Designing a nanobody against a ParB/Sulfiredoxin domain

A glutamate on a β-strand, with tyrosines and a histidine for neighbours, marked the site studied here on a ParB/Sulfiredoxin domain-containing protein from Anaerolineae. The binder was a nanobody. All structures and outcomes below were predicted by a model, and none was tested experimentally.

Target sequence: MLSLVTRRRPHLLPLDELARNIQPDQVAYLGLQDVPLKNIVGSAGRHRDYTQRFSPCVSDERSKERWRLIYTLAVSGAGFPPIEVYQWGDDYFVQNGHHRVSVAAHLGWSVIQAHVTLLPAPFPANVLFTQQLH

Starting nanobody: QVQLVESGGGLVQAGDSLRLSCAASGRKVILHEMGWFRQAPGKERERVASIKVSYGATDYADSVKGRFTISRDNAKRTLYLQMNTLKPEDTAVYYCAAKDMFDDLYWGQGTQVTVSS

The two are predicted to dock like this:
């Protein structure tokens, strides 16, 4: 069951399941960066609330209105606030801004502006999975 | 888990200032946002102010802008709310809240602030 990150995963990768026991002194805020959308693969704690395209799994009128507002901001040239992400290796996990990622992907953007916090380097998933399962 | 303990509440006169503190203790988790909420009798709990832990951006409810200031001391893991020019309508129980990196939400026990006219 080793999961190499692929474009065929049905849901966002769950940072909370992949990167446990990280201590506050092991993280570093890197500032504002342009992050490649192709490397945004998961969510810090809301992976079950969104599809792999960062759409809400349950879409109500309030969520649709928010998406449209963000879309309007993006195309008008006013822009929207930077998202918030954790960097884990070469991958990024969304803390805040799932709808903004969805809009950016819809518009075909290659990057999105984000506040980036760097996490300690990941263990290879194969090694951790094998060792922890016995 | 994370324990949040508020202090600094009390009874004051309109126009006075008061400073609330919230100490975070217990298990060390990565917090991404902290804030103050308040609840007056018969009303719903409302957000007063919040701060992003990593980069310090703040946000305030319209009713307190210019009068209240949220700040944090990273070394002491303590959140503050400086409340100036207090009004009777600021009377409420004030709660400290925090979200960790996985969006788990933690609440303090609350501290009473009473502003008499």
């Amino acid at each position: 069951m080793l999961s190499l990150v692929t474009r065929r995963r049905p849901h966002l990768l769950p940072l909370d399941e992949l990167a446990r026991n990280i201590q506050p002194d092991q993280v570093a805020y890197l500032g504002l960066q342009d992050v490649p959308l192709k490397n945004i693969v998961g969510s810090a704690g809301r992976h079950r609330d969104y599809t792999q395209r960062f759409s809400p799994c349950v879409s109500d009128e309030r969520s649709k209105e928010r998406w449209r507002l963000i879309y309007t901001l993006a195309v008008s040239g006013a822009g929207f606030p930077p998202i918030e992400v954790y960097q884990w290796g070469d991958d990024y996990f969304v803390q805040n801004g799932h709808h903004r990622v969805s809009v950016a992907a819809h518009l075909g953007w290659s990057v999105i502006q984000a506040h980036v916090t760097l996490l300690p380097a990941p263990f290879p998933a194969n090694v951790l999975f094998t060792q922890q399962l016995h | 888990q994370v324990q949040l303990v508020e202090s600094g509440g009390g009874l004051v006169q309109a126009g006075d200032s008061l400073r609330l503190s919230c100490a975070a203790s217990g298990r060390k988790v990565i917090l991404h946002e902290m804030g103050w909420f308040r609840q007056a009798p018969g009303k719903e709990r409302e957000r007063v102010a919040s701060i992003k832990v990593s980069y310090g951006a703040t946000d305030y409810a319209d009713s307190v802008k210019g009068r209240f200031t949220i700040s944090r001391d990273n070394a002491k893991r303590t959140l503050y709310l400086q409340m100036n020019t207090l009004k009777p309508e600021d009377t409420a129980v004030y709660y400290c809240a925090a979200k960790d990196m996985f969006d788990d939400l933690y609440w303090g026990q609350g501290t009473q602030v009473t502003v008499s006219s």

Numbering runs sequentially along each chain, without an antibody scheme. At the start, the nanobody's CDR1 lay along the target's stretch from Ile22 to Val27, CDR2 met the strands around the glutamate, Glu84, and CDR3 reached from Gln95 to a helix bearing Leu15 and Asp16. Each trial made replacements in the template, the best design up to that point, and was compared with it.

1. H32R, in CDR1, was predicted to be harmful. The binder's His32 had hydrogen-bonded to the target's Gln95. Arginine still touched Gln95 but traded that bond for a salt bridge to Glu84, while the binder's Lys52 lost its packing against Glu84. The new charge may have competed with the lysine for the same carboxylate.

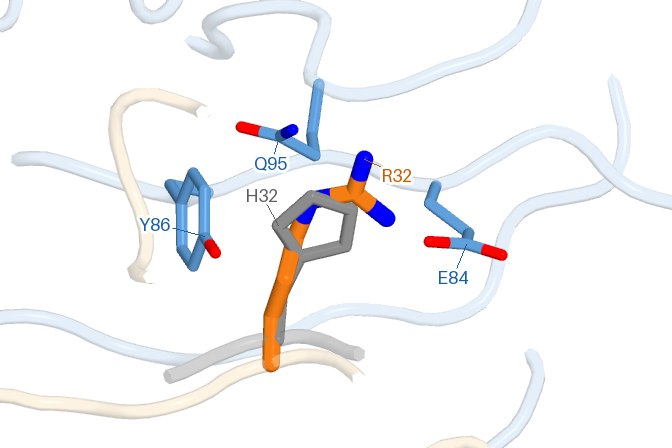
H32R near Glu84, Tyr86 and Gln95, with the old side chain gray, the new one orange and target residues blue. Dashes in these pictures mark polar contacts in a single prediction; some don't hold up in repeat predictions, and the text doesn't count them.

2. S54R/Y55L, in CDR2, ranked far lower. In the template, both positions touched the target's Tyr29, and the binder's Tyr55 also lay against His115 and hydrogen-bonded to Glu84. The model could not place the variant reliably. Leucine lacks the ring and hydroxyl for those contacts, but the arginine may also have been responsible.

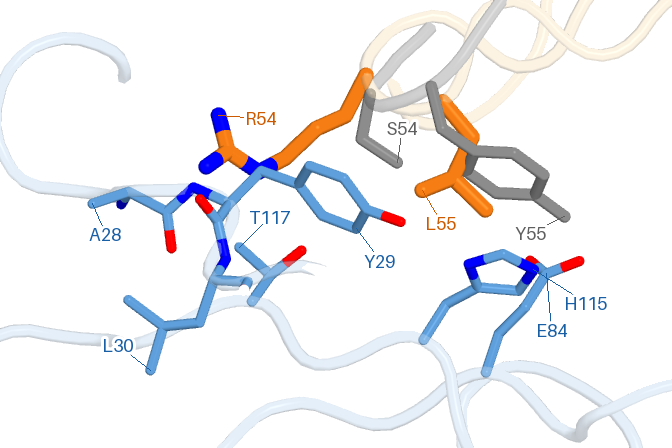
S54R/Y55L laid onto the template's pose, near the target's Tyr29, Glu84, His115 and Thr117.

3. I30V, in CDR1, was predicted to stabilize the complex. Isoleucine had touched the target's Ile22, Gln23, Pro24 and Val27. Valine, shorter by a carbon, kept only Ile22 and Val27, which suggests that it filled this hydrophobic spot with less crowding. This design became the template.

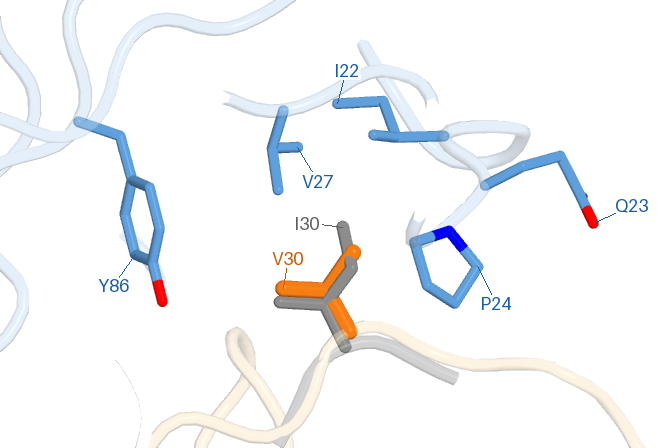
I30V beside the target's Ile22, Gln23, Pro24 and Val27.

4. V30I/Y55F was predicted to be deleterious. Isoleucine again reached the target's Gln23 and Pro24. The binder's Phe55 kept the packing against Tyr29, Glu84 and His115 but had no hydroxyl to bond with Glu84. Since isoleucine alone had already ranked below valine, any cost of losing the hydroxyl remained uncertain.

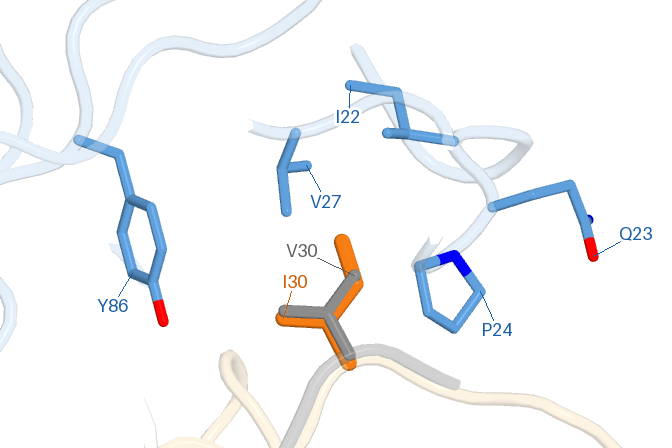
The V30I replacement of V30I/Y55F, with the target's Ile22, Gln23, Pro24 and Val27.

5. V30I/D103N ranked lower than the template. In CDR3, Asn103 preserved the aspartate's hydrogen bond to the target's Gln95 and added one to the backbone of Ala44, while the binder's His32 gained a bond to Glu84. These additions may have failed to offset the bulkier Ile30, which again touched Gln23 and Pro24, but the asparagine's own effect was not isolated.

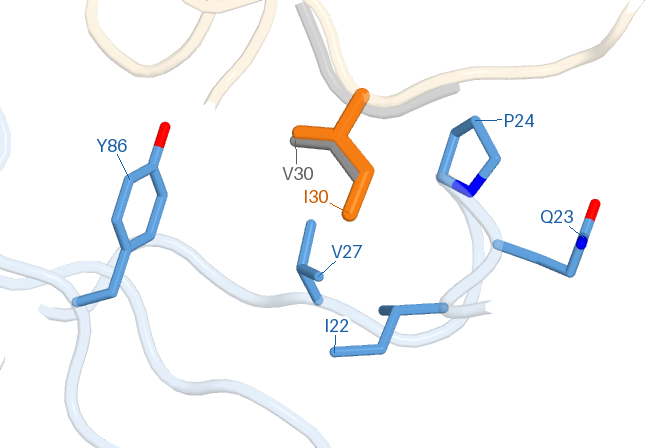
The V30I replacement of V30I/D103N, near the target's Ile22, Pro24 and Val27.

6. Y55N was predicted to destabilize the complex severely. No dependable binding arrangement emerged. Asparagine can donate a hydrogen bond, but it was probably too short to reach the target's Glu84 and too small to cover Tyr29 and His115 as the ring had. This single replacement showed how much the prediction depended on the binder's Tyr55.

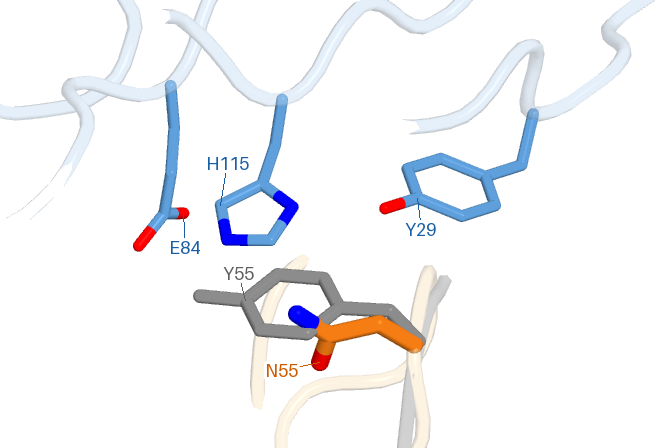
Y55N superimposed on the template's pose, with the target's Tyr29, Glu84 and His115.

7. S54Q/Y55R made the nanobody far less likely to bind, by the model. Its position on the target became uncertain. Arginine might in principle pair with the target's Glu84, but a flexible, charged chain was plausibly a poor substitute for a ring against Tyr29 and His115. The glutamine's share could not be separated.

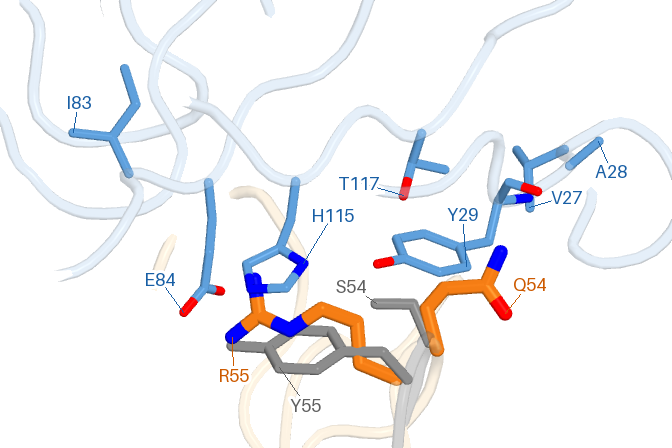
S54Q/Y55R laid onto the template's pose, near the target's Val27, Tyr29, Glu84 and His115.

8. K28L/M101I was predicted to be very harmful. The binder's Lys28, in CDR1, had rested on the target's Pro24. Met101, in CDR3, had nestled among Ile22, Tyr86 and Leu119, with its backbone hydrogen-bonded to Gln95. The variant had no trustworthy placement. Branched isoleucine may have fitted poorly where flexible methionine had reached, although Leu28 could have contributed.

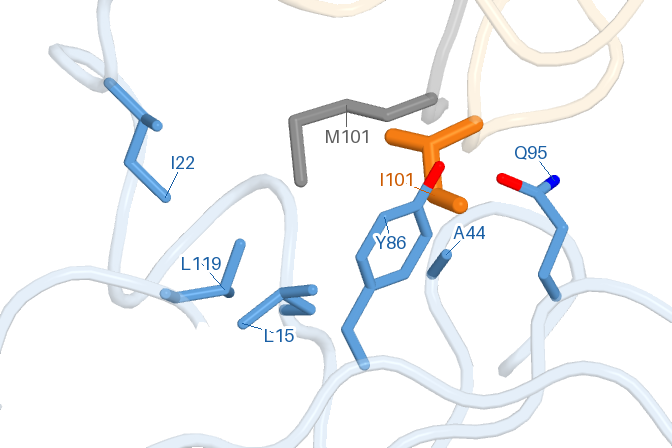
M101I, from K28L/M101I, overlaid on the template's pose among the target's Leu15, Ile22, Tyr86, Gln95 and Leu119.

9. K28N was predicted to be neutral. Asparagine touched the target's Pro24 as lysine had, so this contact apparently needed no positive charge. Elsewhere, the binder's Asp103 gained a salt bridge to Arg46 without lifting the ranking. The template kept Lys28.

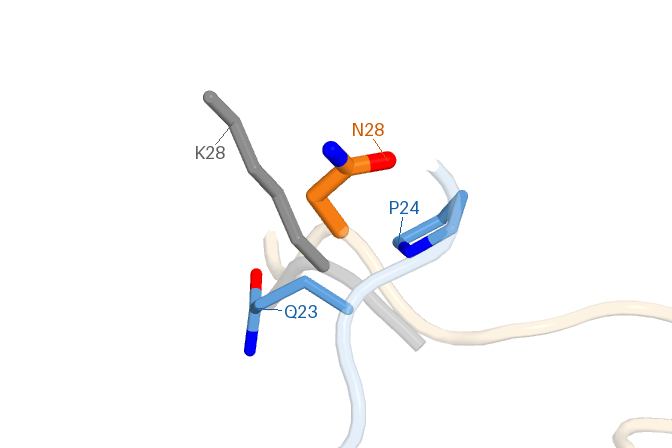
K28N beside the target's Gln23 and Pro24.

10. S54F/F102L was predicted to be beneficial. Where the binder's Ser54 had touched only the target's Tyr29, phenylalanine also reached Tyr86 and Thr117, a strand surface well suited to a broad nonpolar ring. In CDR3, Leu102 kept the former phenylalanine's contact with Asp16 but lost Leu15. The wider packing at position 54 was a plausible explanation, though neither replacement was tried alone. Both entered the template.

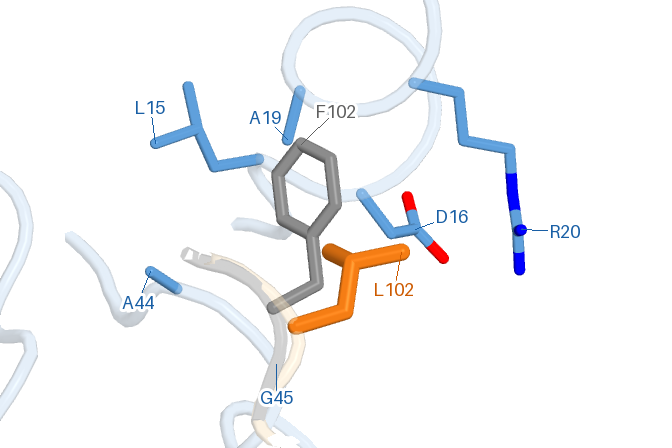
F102L, from S54F/F102L, near the target's Leu15, Asp16, Ala19 and Arg20.

11. D100H, in CDR3, was predicted to be harmless but no improvement. Aspartate had only grazed the target's Gln95, whereas histidine leaned on Arg20. The binder's His32 gained a hydrogen bond to Glu84 and Phe54 reached Val27, but Met101 lost its backbone bond to Gln95 and Leu102 left Asp16. Gains and losses seemingly cancelled, and the template stayed.

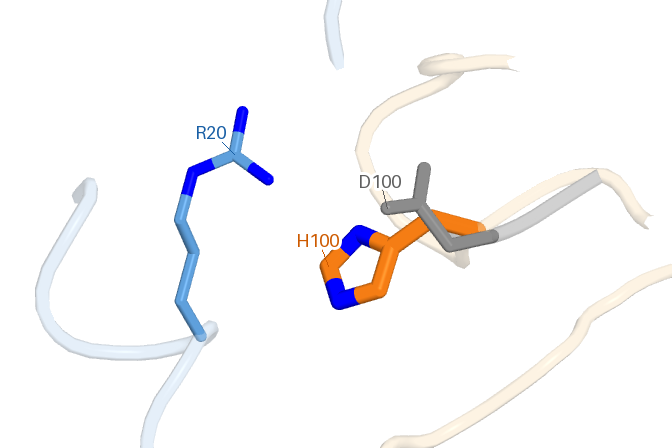
D100H next to the target's Arg20.

12. M101S ranked far below the template. The binder's methionine had by now settled against the target's Leu15, Tyr86 and Leu119, and with serine the model found no convincing complex. Serine retains the backbone that bonded to Gln95, so the likelier cause was the loss of a long hydrophobic side chain from this nonpolar patch.

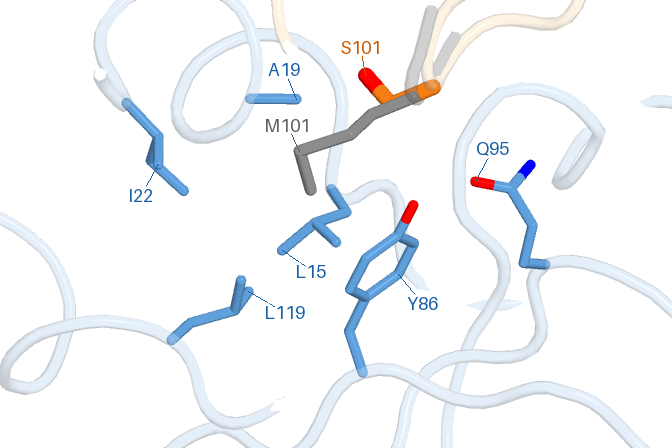
M101S laid onto the template's pose, among the target's Leu15, Tyr86, Gln95 and Leu119.

13. V29L/F54Y was predicted to be strongly deleterious. Binder position 29, in CDR1, only brushed the target's Pro24 with either side chain. Tyr54 hydrogen-bonded to the Pro24 backbone and touched Val27 and Thr117, giving up phenylalanine's contacts with Tyr29 and Tyr86. The binder's Tyr55 left Glu84 and bonded to His115, and Met101 lost its bond to Gln95. The added hydroxyl may have pulled CDR2 out of place, though the leucine could not be excluded.

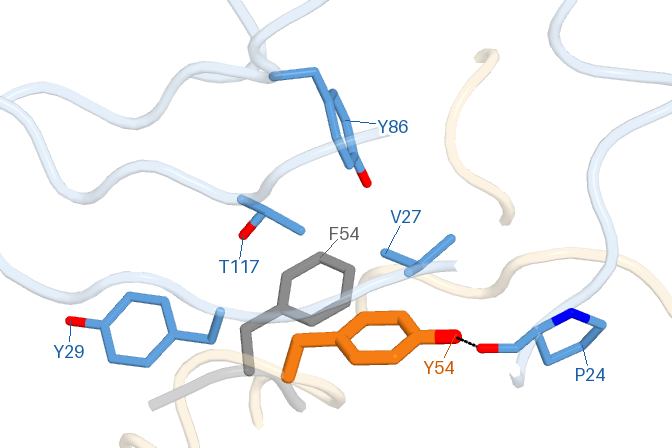
F54Y, from V29L/F54Y, with the target's Pro24, Val27, Tyr29, Tyr86 and Thr117.

14. Y55D left the nanobody much less likely to bind, according to the model, which could not settle on a pose. Aspartate removed the ring that had met the target's Tyr29 and His115. It also put a negative charge where Glu84 had accepted a hydrogen bond, probably adding repulsion to the lost packing.

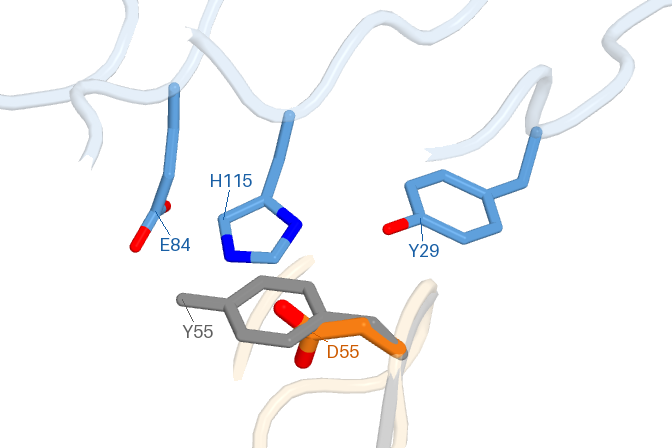
Y55D overlaid on the template's pose, near the target's Tyr29, Glu84 and His115.

15. R27S/D100S ranked about level with the template, which was retained. The binder's Arg27, in CDR1, had hydrogen-bonded to the backbone of the target's Arg20, whereas Ser27 made no lasting contact. Position 100 still only skimmed Gln95, and the binder's Met101 and Asp103 lost their hydrogen bonds to that residue. These polar links appeared dispensable in this setting.

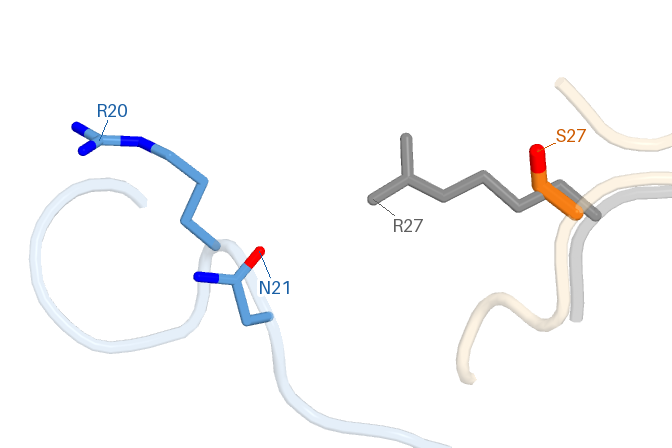
R27S, from R27S/D100S, near the target's Arg20 and Asn21.

16. R27L/F54Y was predicted to destabilize the complex greatly. Leu27 lost the bond to the target's Arg20 and scarcely met Pro24. The binder's Tyr54 touched Val27 and Tyr29 but not Tyr86 or Thr117, and Met101 lost its bond to Gln95. Trial 15 had tolerated losing both bonds, so suspicion fell on Tyr54, which also missed Tyr86 in trial 13. It was never tried alone, however.

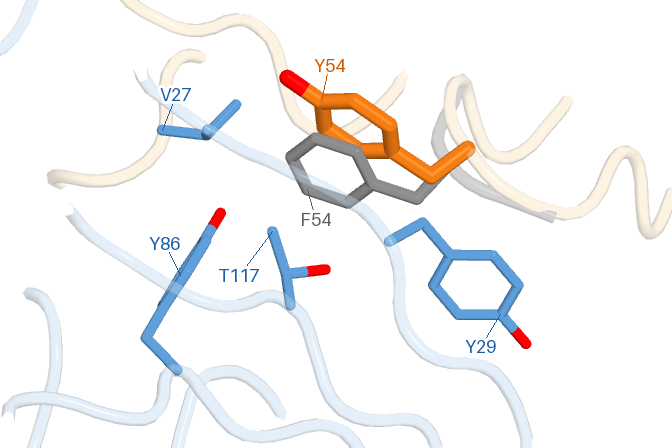
F54Y, from R27L/F54Y, with the target's Val27, Tyr29, Tyr86 and Thr117.

17. V30E was predicted to be highly harmful. The binder's valine had sat against the target's Ile22 and Val27, and the glutamate variant could not be positioned with confidence. A longer, charged side chain presumably suited neither the limited room nor the nonpolar surroundings.

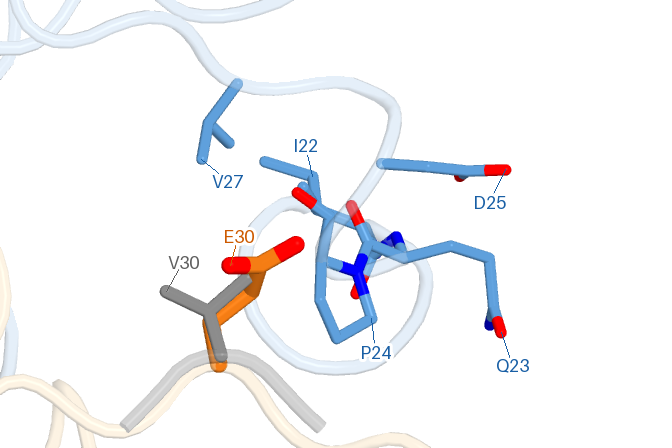
V30E laid onto the template's pose, near the target's Ile22, Pro24, Asp25 and Val27.

The best design overall came from trial 10 and carried I30V/S54F/F102L. It ranked far higher than the starting nanobody, and its predicted interface was moderately confident.

Final nanobody: QVQLVESGGGLVQAGDSLRLSCAASGRKVVLHEMGWFRQAPGKERERVASIKVFYGATDYADSVKGRFTISRDNAKRTLYLQMNTLKPEDTAVYYCAAKDMLDDLYWGQGTQVTVSS

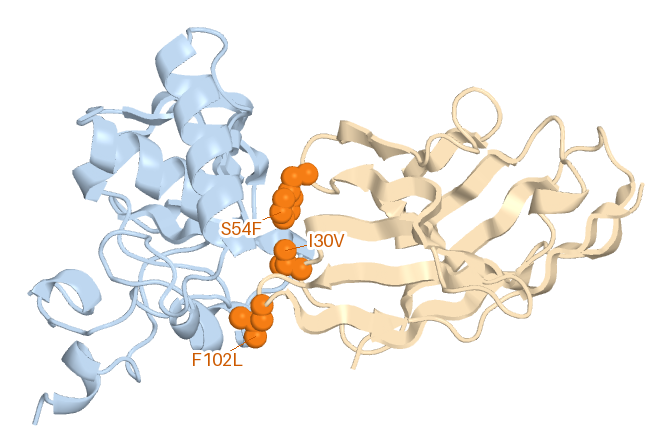
The final complex, with the target pale blue, the binder pale orange and the side chains that differ from the start as orange spheres.

The predictions favored an interface carried by well-fitted hydrophobic and aromatic side chains. The clearest needs were a small nonpolar Val30 against the target's Ile22 and Val27, a Tyr55 ring meeting Tyr29, Glu84 and His115, and a long, flexible Met101 against Leu15, Tyr86 and Leu119. Phe54, spanning Tyr29, Tyr86 and Thr117, was favored together with Leu102. The binder's Lys52 paired with Glu84 but was never varied, while positions 27, 28 and 100 tolerated some polar substitutes.

The predictions argued against arginine at binder position 32, extra bulk or charge at 30, nonaromatic residues at 55 and serine at 101. Less certainly, they disfavored tyrosine at 54 and isoleucine at 101. Extra hydrogen bonds and salt bridges were no guarantee of a higher rank, and preserving the nonpolar fit appeared to matter more.